Substitutions in a minibinder against an Abiotrophia acetyltransferase

The starting design was a helical minibinder of 69 residues, modelled with its first, second and fourth helices against a GNAT family acetyltransferase from Abiotrophia. All structures and binding changes described here were predicted computationally, and none was observed experimentally.

Target sequence: MTITFREITSDNYSQVLNLKITPEQEAAKFVSPVVRSLADAWFYREEGITYPKAIYSDEDLVGFIMYELDPEEQHVFVWRFLIDQAFQGRGYGRQTIEAVVEMAKQQTQMTKVVADYVDGNEPMKKILLGLGFEETGFDQAINEHIMVYQL

Starting binder sequence: SPRDRRSELLRELLEGREDALFDRYYDAMFDDADSEEDREALRRVRGSGANSLESLLVLAVAVWFRRRR

Co-folded model of the target and the binder:
Amino acid sequence: MTITFREITSDNYSQVLNLKITPEQEAAKFVSPVVRSLADAWFYREEGITYPKAIYSDEDLVGFIMYELDPEEQHVFVWRFLIDQAFQGRGYGRQTIEAVVEMAKQQTQMTKVVADYVDGNEPMKKILLGLGFEETGFDQAINEHIMVYQL
Amino acid sequence: SPRDRRSELLRELLEGREDALFDRYYDAMFDDADSEEDREALRRVRGSGANSLESLLVLAVAVWFRRRR
């Protein structure tokens, strides 16, 4: 079972906007709404390092990821990431982070993958720890654990 | 840095500053608009009587992807 990242286009962006996380996840504010993430990608577009992508399993749209390729910090940063509630619990989240790590290995100038999670987001914590990410800090202002995978 | 701006933006959201976020996106969209039709759509969102950040962001995304045909 292999997931792919696809461009978000005029043909699929409405479907991407309809992706849903669970009500519990939404109330806890673990991930910004997709519409907010796409608006952020637009807002910061002049920096040229932000990549919003749709996550597919075969022809099924299963999620959304937005990552940055930052040459100054030499990292791939997972800024926003979600799997639609209907597709959770099937290993897609783990496969997505694995795909980001593999992509990062192909970026010859990158030294690490960084992913943060909001305190209390146990599913994301489990994925990151299980893949070998290590906690390097905690940002109290935004209540997030900072997780790093060294390349 | 990109990381610093993301922390600031998230902090504004966590502090419940939706009106400040609305104004930032509105001003950026108005400055970027390339037609009077788009500017009028923006004015209608602002003039609806309720600060609707979600409605503004939906408009931003729709305009962006329409222009990326």

The binder's second and fourth helices lay against the target helix bearing Ala39, Trp42 and Phe43, while its first helix reached the target's Tyr44, Glu68 and Trp79. Each trial modified the running best, initially this design, and was compared with it.

The first trial made D32Y in the second helix, where the binder's Asp32 touched the target's Trp42 and formed a salt bridge with its Arg45. The variant was predicted to bind more strongly and became the running best. Tyrosine packed against both residues, suggesting that a broad aromatic surface was worth more here than the charge pair.

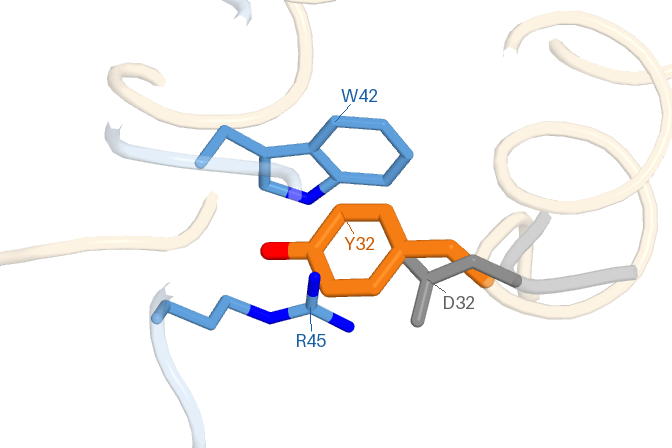
D32Y beside the target's Trp42 and Arg45, with the old side chain gray, the new one orange and target residues blue. Here and below, any dashes link polar atoms that lie close in one sampled model; the description keeps to bonds found in a majority of the models.

F65M replaced a fourth-helix phenylalanine that rested on the target's Ile8, Thr9, Ser10 and Tyr13. According to the prediction, it left the binder about as good at holding the target, and it was not kept. Methionine reached all but Ser10, so a long, flexible side chain could apparently stand in for the ring.

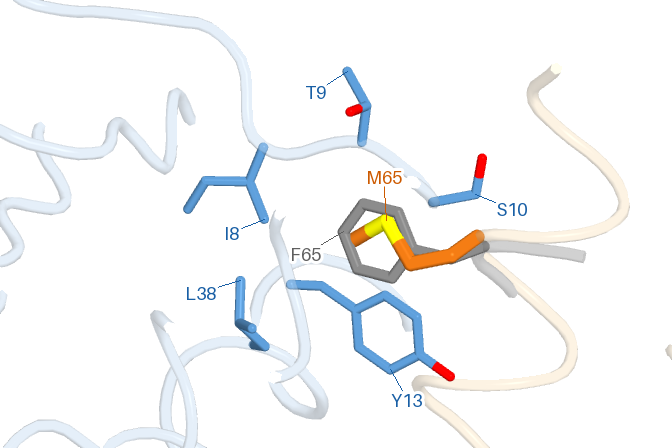
F65M with the target's Ile8, Thr9, Ser10, Tyr13 and Leu38.

In the first helix, L9Q altered a leucine that leaned on the target's Tyr44. The model marked this as a probable improvement, and it was carried forward. Glutamine preserved the packing and added hydrogen bonds to the target's Asp40 and Tyr44, plausibly satisfying polar groups that leucine could not.

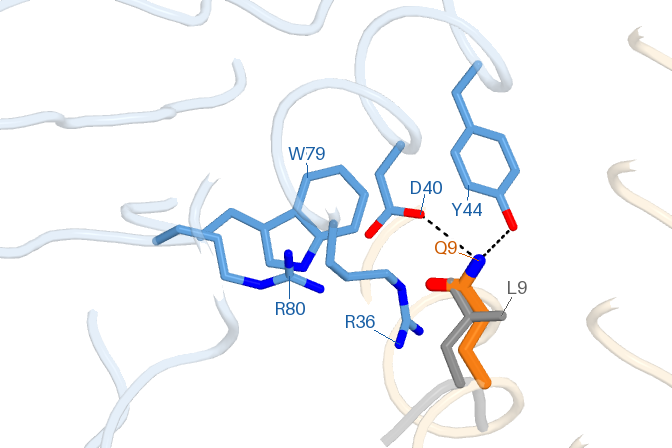
L9Q with the target's Arg36, Asp40, Tyr44, Trp79 and Arg80.

The next trial combined L21M and W64Y. The binder's Leu21, in the second helix, grazed the target's Arg36, and its Trp64, in the fourth, lay against the target's Ala41 and Trp42. The complex was predicted to form less readily, and both substitutions were dropped. Methionine settled against Arg36, while the smaller tyrosine ring lost Ala41, but neither change could be blamed individually.

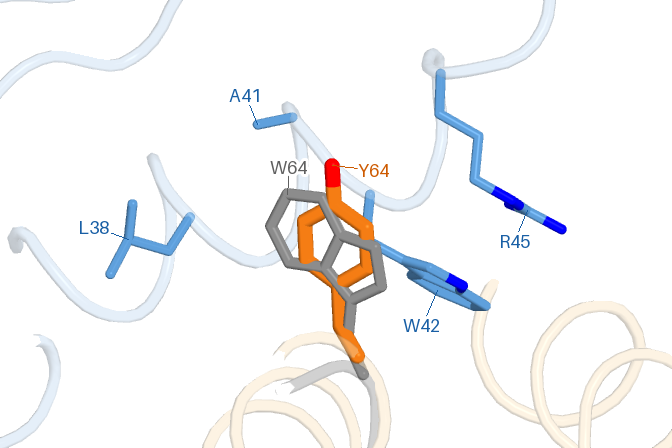
W64Y with the target's Leu38, Ala41, Trp42 and Arg45.

F65L returned to the binder's phenylalanine on the target's Ile8, Thr9, Ser10 and Tyr13. The computed result was a large setback, and phenylalanine stayed. Leucine touched only Tyr13, and the binder's Arg69 also lost the target's Ser10. Since methionine had been tolerated, the position seemed to need reach more than aromaticity.

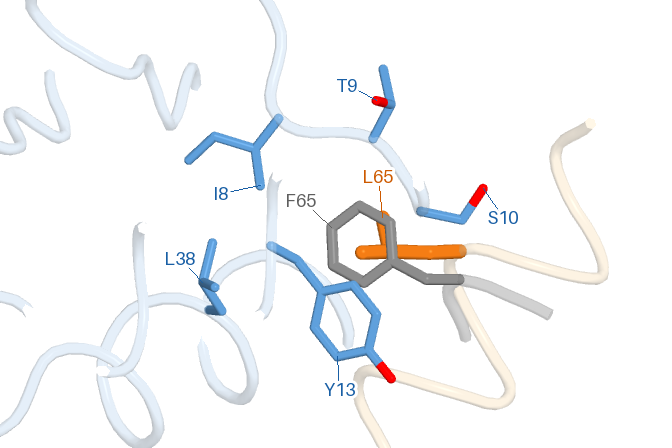
F65L with the target's Ile8, Thr9, Ser10, Tyr13 and Leu38.

A62Y enlarged a fourth-helix alanine that only brushed the target's Tyr13. The modelled complex appeared about as stable as the running best, which was retained. Tyrosine made no closer contact, so its extra bulk probably lay outside the interface.

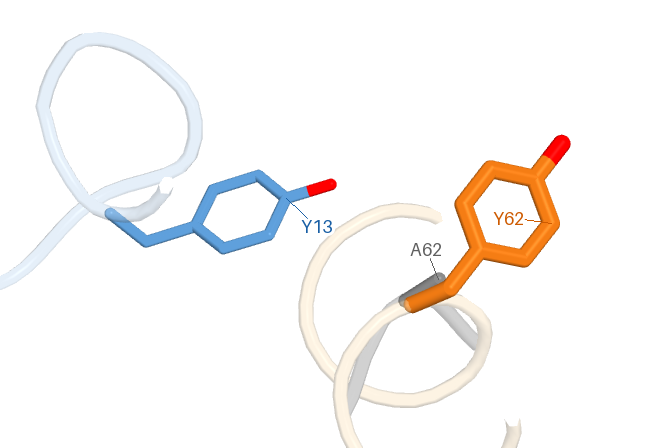
A62Y near the target's Tyr13.

Y25H changed a second-helix tyrosine that packed against the target's Ala39 and Phe43 and hydrogen-bonded to its Asp40. The variant was expected to bind far less strongly and was discarded. Histidine held only Phe43, and the binder's Gln9 lost its hold on the target's Tyr44. The shorter ring presumably could not span the site to Asp40.

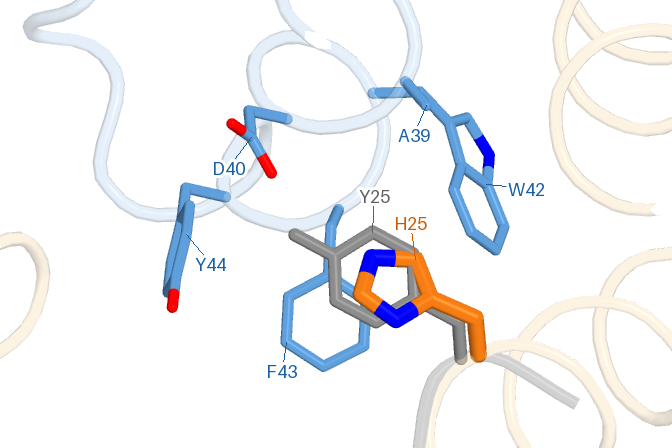
Y25H with the target's Ala39, Asp40, Trp42, Phe43 and Tyr44.

L57V shortened a fourth-helix leucine seated on the target's Arg36 and Ala39. By the prediction, it made the binder much worse at holding the target, and it was rejected. No reliable pose emerged, so new contacts could not be read. Valine's shorter reach and lower helix propensity were both possible causes.

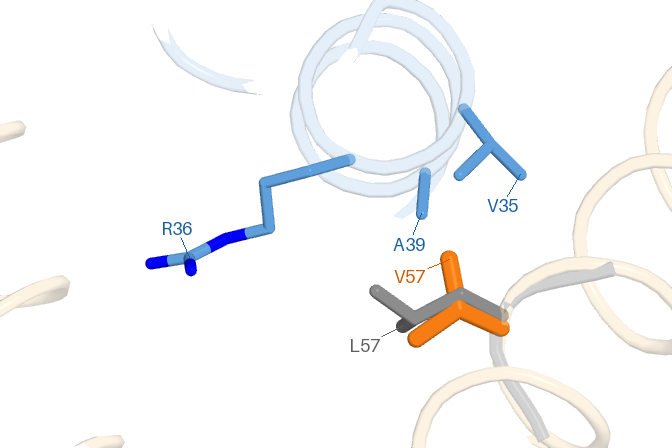
L57V laid onto the earlier design's pose, with the target's Val35, Arg36 and Ala39.

Y32D restored aspartate where the binder's tyrosine covered the target's Trp42 and Arg45. This was judged a probably weaker binder in the model and was set aside. Aspartate still touched Trp42 and regained the salt bridge with Arg45, which again seemed a poor exchange for the ring.

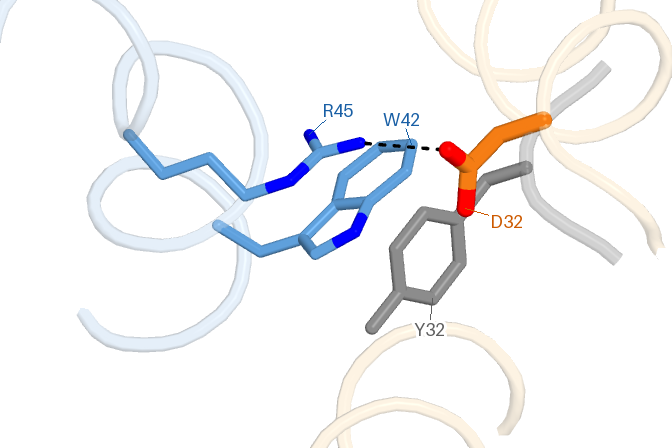
Y32D with the target's Trp42 and Arg45.

L21P put proline in place of the binder's leucine at the edge of the target's Arg36. Upon this substitution, the complex was predicted to form less readily, and leucine was kept. Proline made no consistent target contact, and the binder's Arg3 lost its salt bridge to the target's Asp116. Lacking a backbone amide hydrogen, proline may have disturbed the second helix.

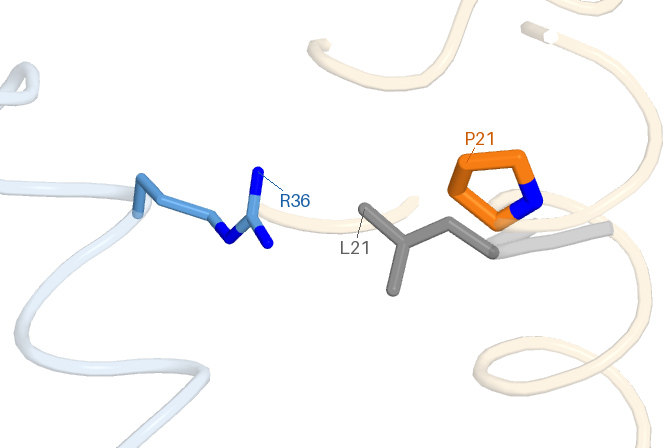
L21P near the target's Arg36.

L10Q was then paired with Y32D. The binder's Leu10, in the first helix, touched the target's Ile142, and its Tyr32 lay on the target's Trp42 and Arg45. Together they amounted to a neutral change in the prediction and were not adopted. Gln10 stayed against Ile142, Asp32 paired with Arg45, and the binder's Gln9 gained a hydrogen bond to the target's Arg36. Because Y32D alone had been unfavorable, L10Q may have compensated, although it was never tested separately.

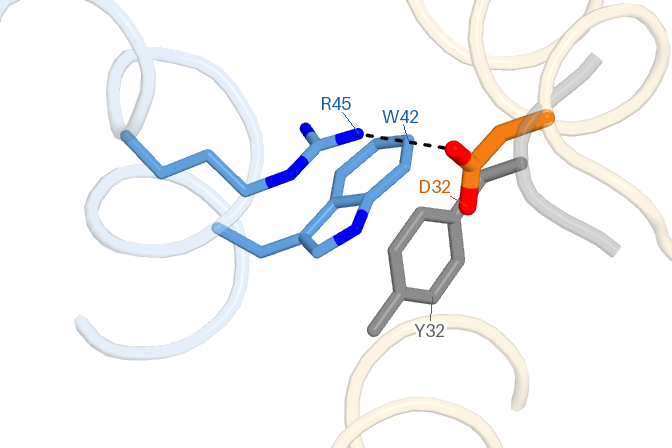
Y32D, from the trial that included L10Q, with the target's Trp42 and Arg45.

A60I enlarged a fourth-helix alanine that contacted the target's Trp42. Carrying it, the modelled complex appeared more stable, and this variant became the running best. Isoleucine reached the target's Ala39 as well as Trp42. It probably filled spare hydrophobic space, outweighing losses elsewhere that included the salt bridge from the binder's Arg3 to the target's Asp116.

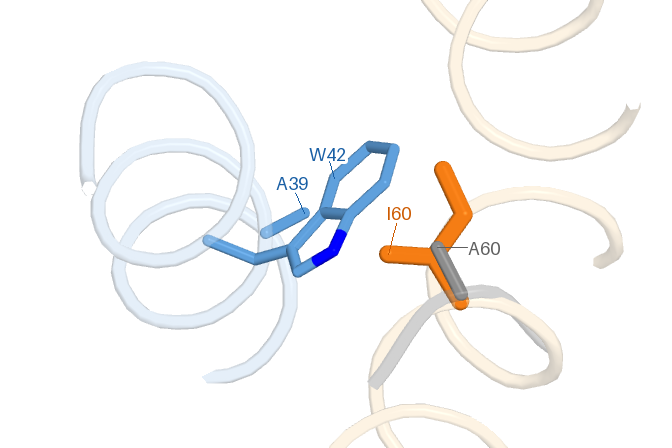
A60I with the target's Ala39 and Trp42.

Y25V revisited the binder's tyrosine that engaged the target's Ala39, Asp40 and Phe43. The variant was predicted to bind far more weakly and was not retained. Valine, like histidine, kept only Phe43. Both results suggested that the site needed tyrosine's length and hydroxyl, though they did not separate the two.

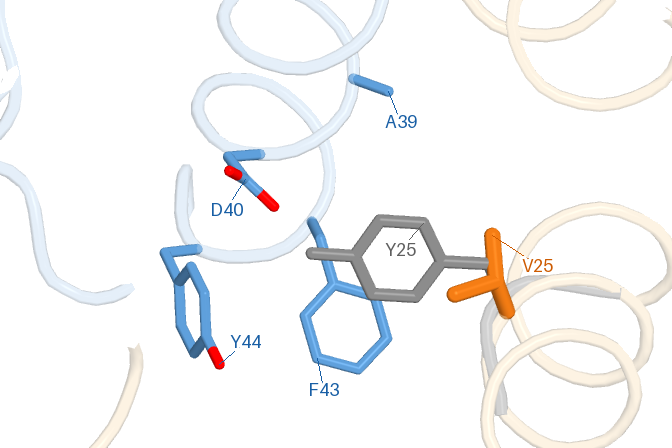
Y25V with the target's Ala39, Asp40, Phe43 and Tyr44.

Y32H tried a different ring in place of the binder's tyrosine on the target's Trp42 and Arg45. According to the model, the binder became worse at holding the target, so tyrosine remained. Histidine touched Trp42 and hydrogen-bonded to Arg45. As with aspartate, a polar link to the arginine apparently failed to replace broad packing.

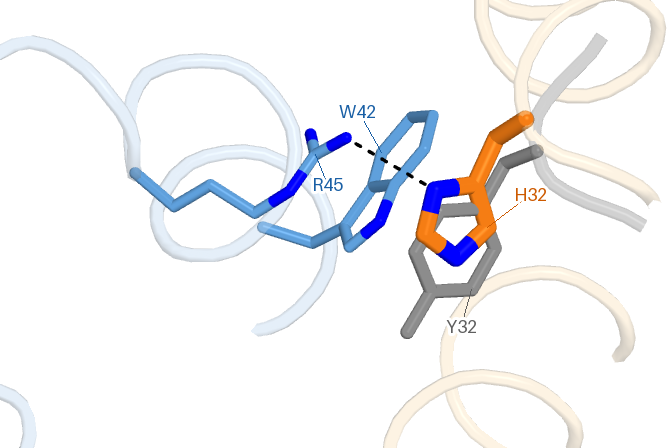
Y32H with the target's Trp42 and Arg45.

R5N replaced a first-helix arginine that packed against the target's Tyr44 and Trp79 and formed salt bridges with its Glu47 and Glu68. The prediction indicated a probably neutral change, and the running best stood. Asparagine only skimmed Tyr44 and Glu47. New contacts nearby, including a restored salt bridge from the binder's Arg3 to the target's Asp116, may have offset the loss.

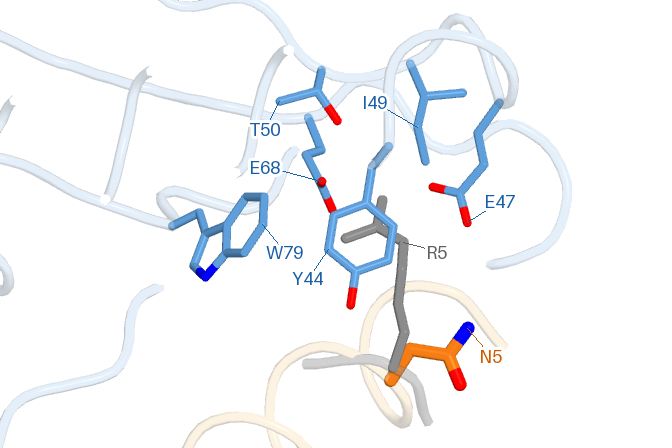
R5N with the target's Tyr44, Glu47, Ile49, Thr50, Glu68 and Trp79.

L21D introduced a negative charge where the binder's leucine lightly met the target's Arg36. The complex was computed to form less readily, and the substitution was dropped. Aspartate formed a salt bridge with Arg36, but the binder's Arg6 lost its own with the target's Glu68 and lay near the like-charged Arg80 of the target. These distant shifts may have outweighed the gain, though their cause was unclear.

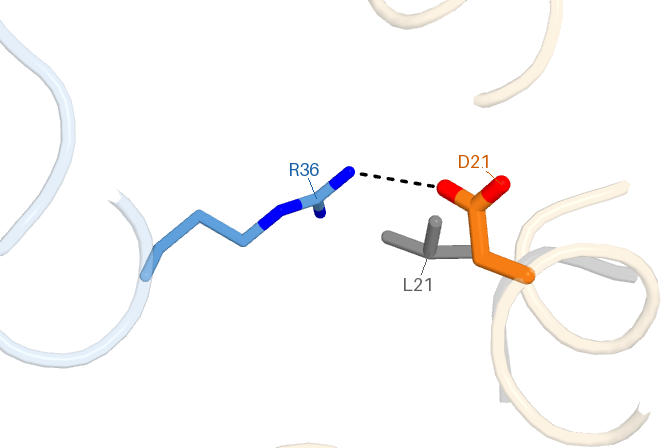
L21D with the target's Arg36.

R5Q and S7R were made together in the first helix. The binder's Arg5 engaged the target's Tyr44, Glu47, Glu68 and Trp79, whereas its Ser7 had no stable target contact. The predicted result was an improvement, and both were kept. Gln5 made only glancing contact with Tyr44 and Glu47, while Arg7 formed a salt bridge with the target's Asp139 and packed against its Ile142. Given the neutral R5N result, Arg7 was a plausible source of the gain, but neither substitution was isolated.

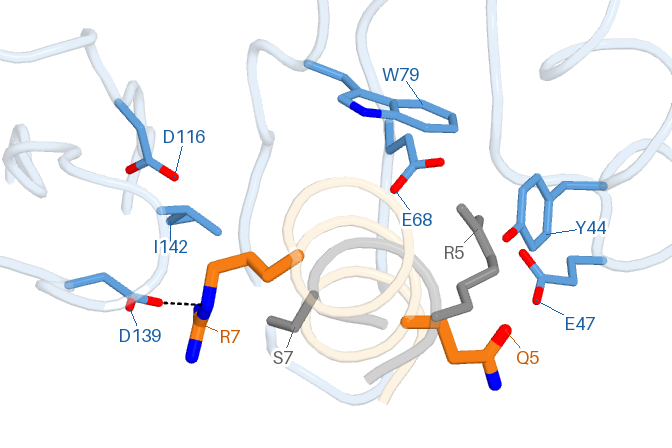
R5Q and S7R with the target's Tyr44, Glu47, Glu68, Trp79, Asp116, Asp139 and Ile142.

This variant was the best overall. It carried R5Q, S7R, L9Q, D32Y and A60I, had a confidently modelled interface, and was predicted to bind far better than the starting design.

Final binder sequence: SPRDQRREQLRELLEGREDALFDRYYDAMFDYADSEEDREALRRVRGSGANSLESLLVLIVAVWFRRRR

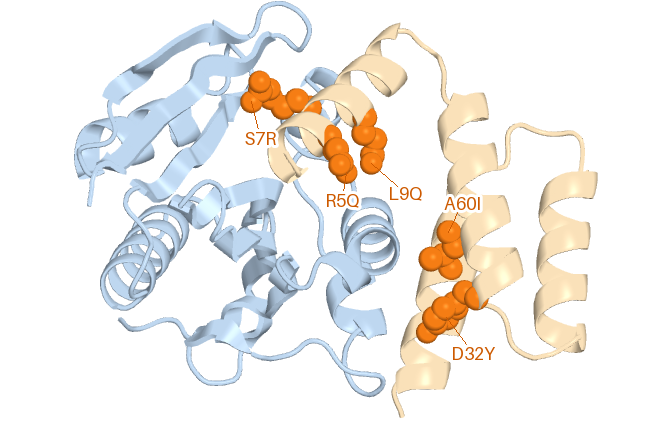
The final complex, with the target pale blue, the binder pale orange and side chains differing from the start as orange spheres.

Taken together, the predictions favored thorough coverage of the target helix from Arg36 to Arg45. On the binder, this meant tyrosine at position 25 to reach the target's Asp40, tyrosine at 32 over its Trp42 and Arg45, leucine at 57 against its Arg36 and Ala39, and isoleucine at 60 between its Ala39 and Trp42. Binder position 65 needed a long hydrophobic side chain, phenylalanine or methionine, to span the target's Ile8, Thr9 and Tyr13. Tryptophan at binder position 64 was also retained, on less direct evidence.

Along the binder's first helix, the predictions favored glutamine at position 9, hydrogen-bonding to the target's Tyr44. Arginines at binder positions 3, 6 and 7 met the target's acidic residues in the final model, whereas the one at 5 was dispensable. The changes to avoid were shorter side chains at binder positions 25, 32 and 57, leucine at 65, and proline or aspartate at 21. A new salt bridge did not by itself ensure better predicted binding, and around the target's Trp42, fuller packing was consistently preferred.